Biochemist: The target is a P-II family nitrogen regulator from Ignavibacteriota: MKEIKAYIRPEKADKVIFGLESAGAKGMTVIDVSTLGGWVDPKNTKLSIEYCEKYCRSIKIELVCEDDELNKFVGSILENAHTGSKGDGKIFISDITDSISIRTKQKGIKAL

The starting antibody Fv, numbered sequentially along each chain, is: VH: QVQLKESGPGLVAPSQSLSITCTVSGFPLEDYFIHWVRQPPGKGLEWLGVIITPEVAFYNSALMSRLSINRDNSKSQVFLKLNSLQTDDTAIYYCARDQGESGLALDYWGQGTLVTVSA VL: DIQMTQSPASLSASVGETVTITCRASENIKYYLAWYQHKQGKSPQLLVYNADKLAEGVPSRFSGSGSGTQFSLKINSLQPEDFGSYYCQHGSYTSSTFGGGTKLEIK

Co-folded model of the target and the binder:
Amino acid sequence: MKEIKAYIRPEKADKVIFGLESAGAKGMTVIDVSTLGGWVDPKNTKLSIEYCEKYCRSIKIELVCEDDELNKFVGSILENAHTGSKGDGKIFISDITDSISIRTKQKGIKAL
Amino acid sequence: QVQLKESGPGLVAPSQSLSITCTVSGFPLEDYFIHWVRQPPGKGLEWLGVIITPEVAFYNSALMSRLSINRDNSKSQVFLKLNSLQTDDTAIYYCARDQGESGLALDYWGQGTLVTVSA
Amino acid sequence: DIQMTQSPASLSASVGETVTITCRASENIKYYLAWYQHKQGKSPQLLVYNADKLAEGVPSRFSGSGSGTQFSLKINSLQPEDFGSYYCQHGSYTSSTFGGGTKLEIK
Repeated sequence: MKEIKAYIRPEKADKVIFGLESAGAKGMTVIDVSTLGGWVDPKNTKLSIEYCEKYCRSIKIELVCEDDELNKFVGSILENAHTGSKGDGKIFISDITDSISIRTKQKGIKAL
Repeated sequence: QVQLKESGPGLVAPSQSLSITCTVSGFPLEDYFIHWVRQPPGKGLEWLGVIITPEVAFYNSALMSRLSINRDNSKSQVFLKLNSLQTDDTAIYYCARDQGESGLALDYWGQGTLVTVSA
Repeated sequence: DIQMTQSPASLSASVGETVTITCRASENIKYYLAWYQHKQGKSPQLLVYNADKLAEGVPSRFSGSGSGTQFSLKINSLQPEDFGSYYCQHGSYTSSTFGGGTKLEIK
């Protein structure tokens, strides 16, 4: 099993979510985040006293999938999130050793 | 000096598998996407696929059932495998580097390796 | 899949002439198009990327133009070394298509 974490522009979120659903994603978590550092879009940064740094709003999308689904979901995110400008975001991919359904006690792939 | 070099079997029989190794030097392989392209005799260029990470690759839809691409960043190598060979898979096979800008552009190519599929 | 229709399939011209090769995409590809030169016995060489950006080391007599679905490669003042085949290529992160090629022969 793989976990995909994608940090994307807020204005691309609907297109990316729709693309993932159309590719067969059964579920995902969507989180509003602030990003800092060298990969933020300089045009969209805001100065914040609370953070004492420039930051950019992003959307984080998380989903877990089977190994053979990785290419179609990563491909859908890449195609739908891209603008070509600095600040398009990043995709992180990690192994998931197991999953547990809180309600049903199903494990692994069955818990997804 | 940026270099890519393909190493393949030369002659292969139909129904068998083709394996080609692309060895790169002069740049850190982990920082770049690598593409595969072939040219059948007397025909144009045909894009085969791209490898992005060790786990993420995309393929020409016409070939994806027979094609796999893998990479080993620690060895500076990319691998092409094509199964169930037919005589029309005879071609010069190239690996090429994506320059890393928005949009696709292949800035450095290997010299190519001829693979002949013949009974 | 995006189809790339390249024309003409072959072209003859004299040294010093100006030629134009065209490429048409089956749908809007914005400016994501590259041009390559492929001489017999050599590897392809990138000429233009992102429709109109000249690759490093390429002579300024080469220029690209276009956007959307219509693209052109222009070669001013042809030199003897310019004969060979030319290909356009569209690509995204997940797929790519070459045009059918144009064979340029010097008269």

Structural biologist: Every structure and outcome here comes from prediction rather than experiment.

Biochemist: VL Y32 rests against target H82, while VL T94 packs on target G75 and E79 and hydrogen-bonds to E79. Is the binder improved by VL Y32→L/T94→H?

Structural biologist: It appears not; predicted binding is far worse. No reliable pose emerges, so I can't trace new contacts or divide the blame.

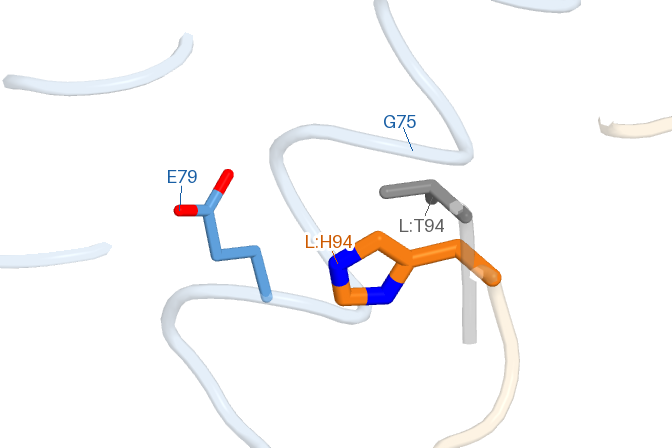
VL T94→H beside target G75 and E79, with the old side chain gray, the new one orange and target residues blue. In every panel, a dashed line is a polar contact in that particular model; the text counts only contacts that most of the models share.

Biochemist: VH F58 lies against target N71 and G75, and VL S92 hydrogen-bonds to target E79. Is VH F58→I/VL S92→V a gain, a loss or a wash?

Structural biologist: A large predicted loss, with the binder's placement uncertain. Isoleucine lacks the flat ring and valine the hydroxyl; either could matter.

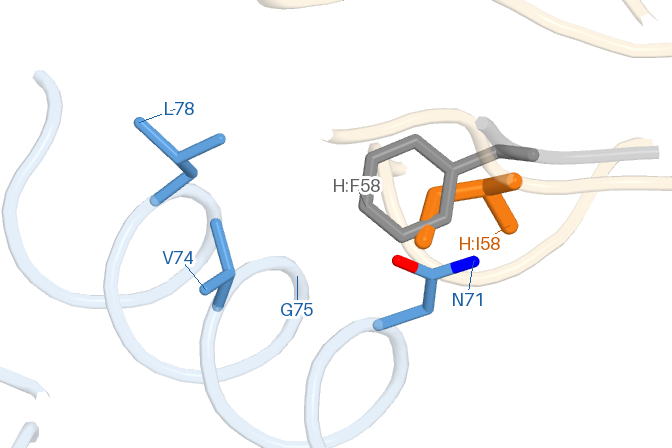
VH F58→I with target N71, V74, G75 and L78.

Biochemist: VL Y93 packs on target L78 and H82, with a backbone hydrogen bond to E79. True or false: with VL Y32→S/Y93→H, the binder falls behind the incumbent, our best design so far.

Structural biologist: True, it is predicted to bind far less well, and the model settles on no pose. Both rings flanking target H82 change together, perhaps leaving too little hydrophobic cover.

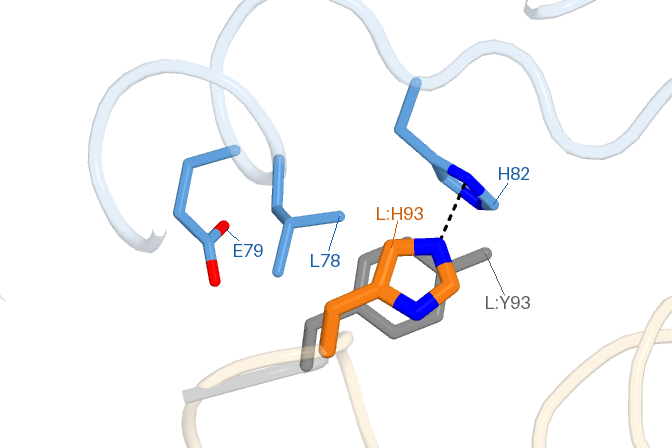
VL Y93→H with target L78, E79 and H82.

Biochemist: Returning to the residues against target H82 and E79, is the binder worse after VL Y32→R/T94→H?

Structural biologist: Yes, far worse by prediction, again without a trustworthy pose. Histidine may be too bulky at VL 94, but both variants carrying it also lose VL Y32.

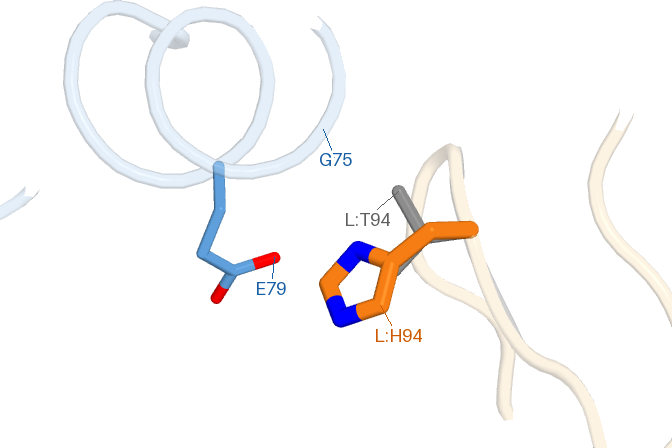
VL T94→H with target G75 and E79.

Biochemist: Would VH F58→M alone, replacing the ring on target N71 and G75, be favourable?

Structural biologist: No, the prediction is strongly unfavourable, with no dependable pose. Glycine leaves an open patch on the target helix, and I infer that a flat ring covers it better than a flexible chain does.

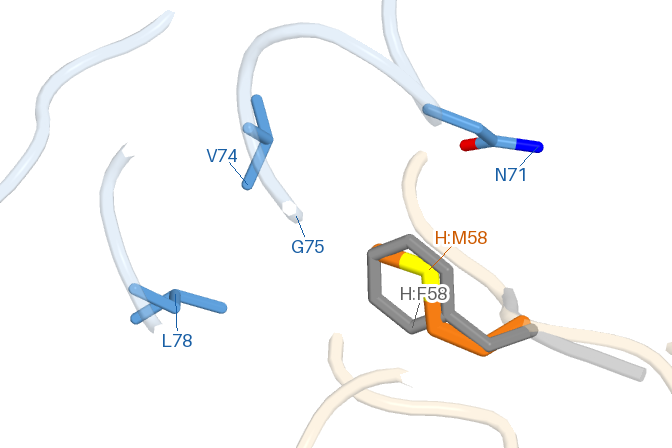
VH F58→M with target N71, V74, G75 and L78.

Biochemist: VL T94 hydrogen-bonds to target E79 through both backbone and side chain. Does VL T94→L improve things?

Structural biologist: It appears not; modelled binding worsens and the pose is uncertain. Leucine is larger and has no hydroxyl to offer the carboxylate, which may explain it.

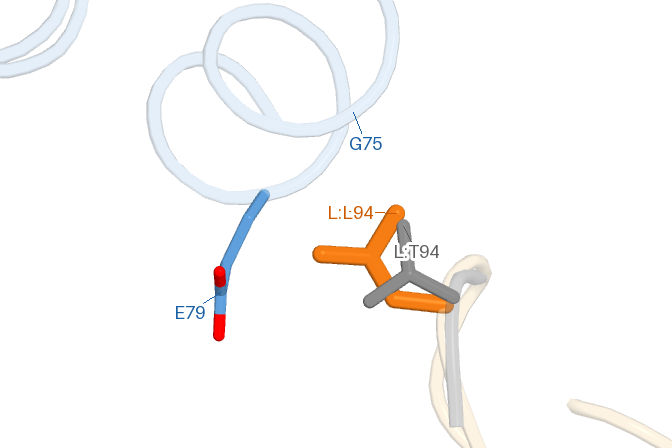
VL T94→L with target G75 and E79.

Biochemist: VH A57 makes a backbone hydrogen bond to target N71. Gain, loss or wash for VH A57→S?

Structural biologist: A predicted wash, so the incumbent stays. Serine keeps that bond, presumably because a main-chain contact asks little of the side chain.

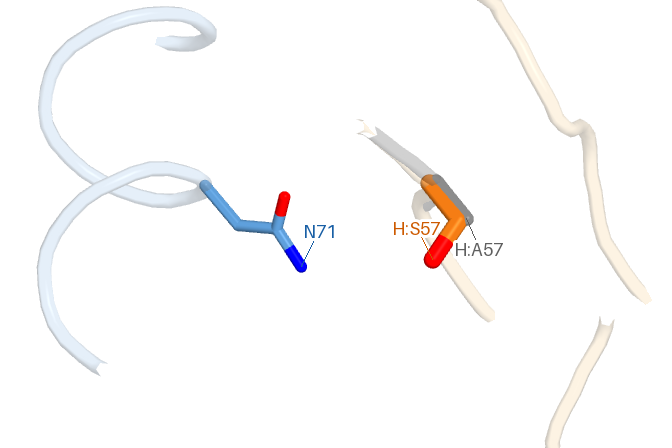
VH A57→S with target N71.

Biochemist: Back to the threonine on target G75 and E79. True or false: VL T94→V binds less well than the incumbent.

Structural biologist: True, as predicted. Valine still packs on both residues, but the two hydrogen bonds disappear, and VH S102 stops packing on target G84. Valine is nearly threonine's shape, so this points to the hydroxyl as the useful feature.

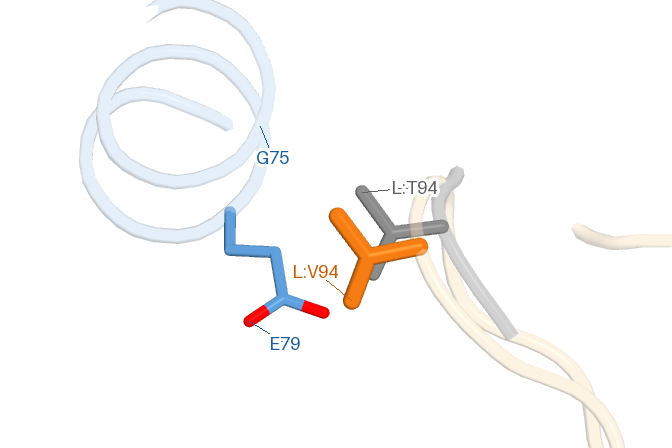
VL T94→V with target G75 and E79.

Biochemist: VH S102 hydrogen-bonds to target H82 and packs on G84. Is the binder worse after VH S102→Y/VL T94→V?

Structural biologist: Yes, it is expected to bind worse. The tyrosine only grazes target G84 and loses the H82 bond, while valine again packs without hydrogen bonding. The valine is costly by itself, so the tyrosine's own effect is unclear.

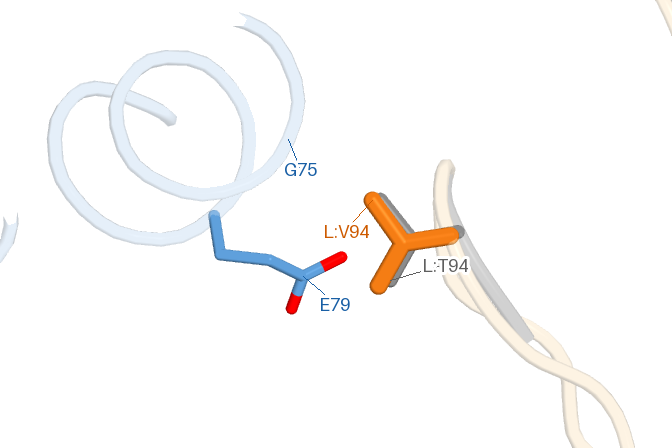
VL T94→V with target G75 and E79.

Biochemist: VH E55 forms a salt bridge with target K2 but sits near target D95, a like charge. VL Y93 lies on target L78 and H82. Is VH E55→I/VL Y93→F favourable?

Structural biologist: Yes, favourable in the model, and this becomes the incumbent. Isoleucine gives up the salt bridge, escapes the repulsion and packs on target L70. Phenylalanine keeps all the tyrosine's contacts. Trading charge for hydrophobic packing is a plausible reason, though neither substitution is tested alone.

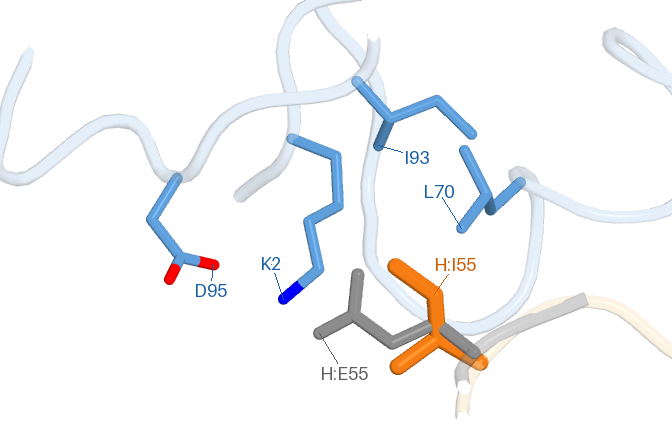
VH E55→I with target K2, L70, I93 and D95.

Biochemist: VH L104 has no consistent contact with the target. Is the new incumbent improved by VH L104→F?

Structural biologist: It appears so; predicted binding improves, and the substitution is carried forward with the previous two. Phenylalanine packs on target H82, although VH V56 loosens from target L70. The larger ring probably reaches an imidazole that leucine could not hold.

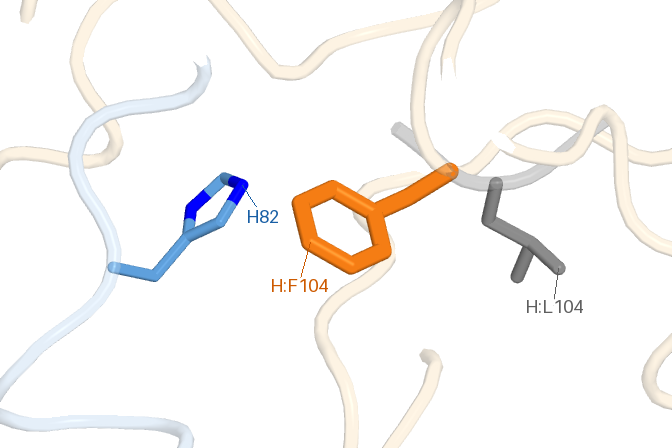
VH L104→F with target H82.

Biochemist: VH V56 now just brushes target L70, N71, V74 and I93. Is VH V56→I a gain, a loss or a wash?

Structural biologist: A wash by prediction, so valine stays. Isoleucine does pack on target L70, V74 and I93, but those added contacts bring no evident benefit, and I can't say why.

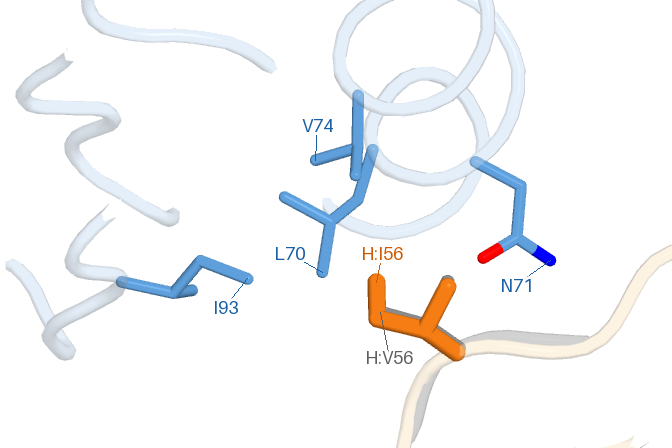
VH V56→I with target L70, N71, V74 and I93.

Biochemist: VH F58 still covers target N71 and G75, and VL S92 still bonds to target E79. True or false: VH F58→G/VL S92→T falls short of the incumbent.

Structural biologist: True, predicted binding is far weaker. Glycine makes no lasting contact, while threonine keeps the E79 bond and adds packing there. VH V56 gains packing on target V74, but VL T94 loses its packing on G75 and E79. Given the methionine result, I suspect the missing ring most.

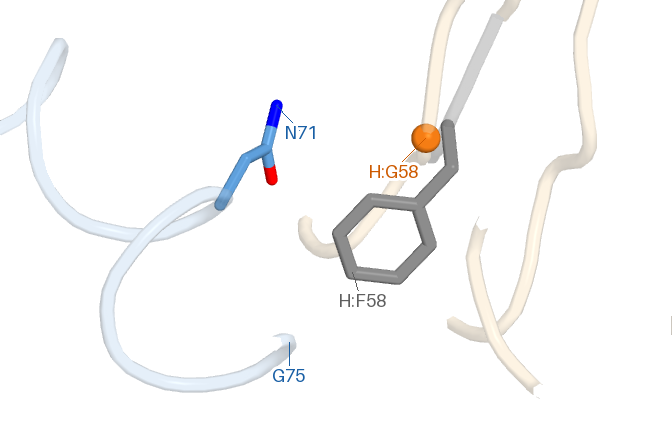
VH F58→G with target N71 and G75.

Biochemist: In the incumbent, VH I55 packs on target L70 and I93. Is the binder worse after VH I55→V/F58→I, which also changes the ring on target G75?

Structural biologist: Yes, far worse in the prediction, with no credible pose. That fits the other replacements of VH F58, so it says little about valine at VH 55.

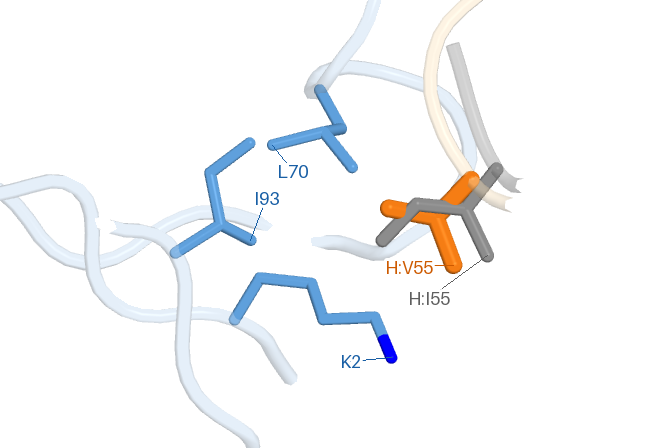
VH I55→V with target K2, L70 and I93.

Biochemist: VL Y32 now only skims target H82 and T83, while VL F93 packs on target L78 and H82. Is VL Y32→I/F93→Y favourable?

Structural biologist: No, it is computed to be unfavourable, and the incumbent stands. Isoleucine has no stable contact, tyrosine keeps the phenylalanine's contacts, and VH F58 gains packing on target L78. Either the lost ring or the restored hydroxyl could be responsible; the contacts don't settle it.

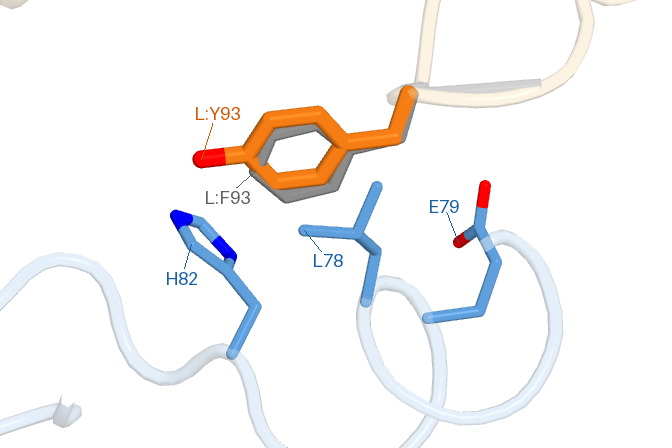
VL F93→Y with target L78, E79 and H82.

Biochemist: Which design comes out best overall?

Structural biologist: The one carrying VH E55→I/L104→F and VL Y93→F, predicted to bind far better than the start, with a confidently modelled interface: VH: QVQLKESGPGLVAPSQSLSITCTVSGFPLEDYFIHWVRQPPGKGLEWLGVIITPIVAFYNSALMSRLSINRDNSKSQVFLKLNSLQTDDTAIYYCARDQGESGFALDYWGQGTLVTVSA VL: DIQMTQSPASLSASVGETVTITCRASENIKYYLAWYQHKQGKSPQLLVYNADKLAEGVPSRFSGSGSGTQFSLKINSLQPEDFGSYYCQHGSFTSSTFGGGTKLEIK

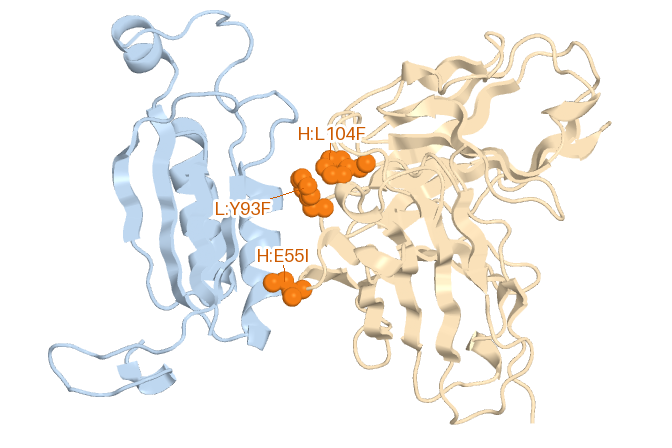
The whole final complex, with the target pale blue, the binder pale orange and the side chains that differ from the start as orange spheres.

Biochemist: What does this target want from a binder?

Structural biologist: The predictions favour aromatic rings along its helix and the following loop: VH F58 over target N71 and G75, VL F93 on target L78 and H82, and VH F104 on H82. Target E79 is best served by small hydroxyl-bearing residues, VL S92 and T94, plus backbone bonds from VL 93 and 94. At VH 55, the best design puts hydrophobic isoleucine against target L70 and I93, though its benefit is seen only alongside VL F93.

VH 57 bonds to target N71 through its backbone and accepts alanine or serine, and extra bulk at VH 56 brings no predicted gain. Avoid removing the ring at VH 58 or putting a hydrophobic side chain at VL 94. Keeping VL Y32 is also prudent: every variant replacing it is predicted to bind worse, although each carries a second substitution.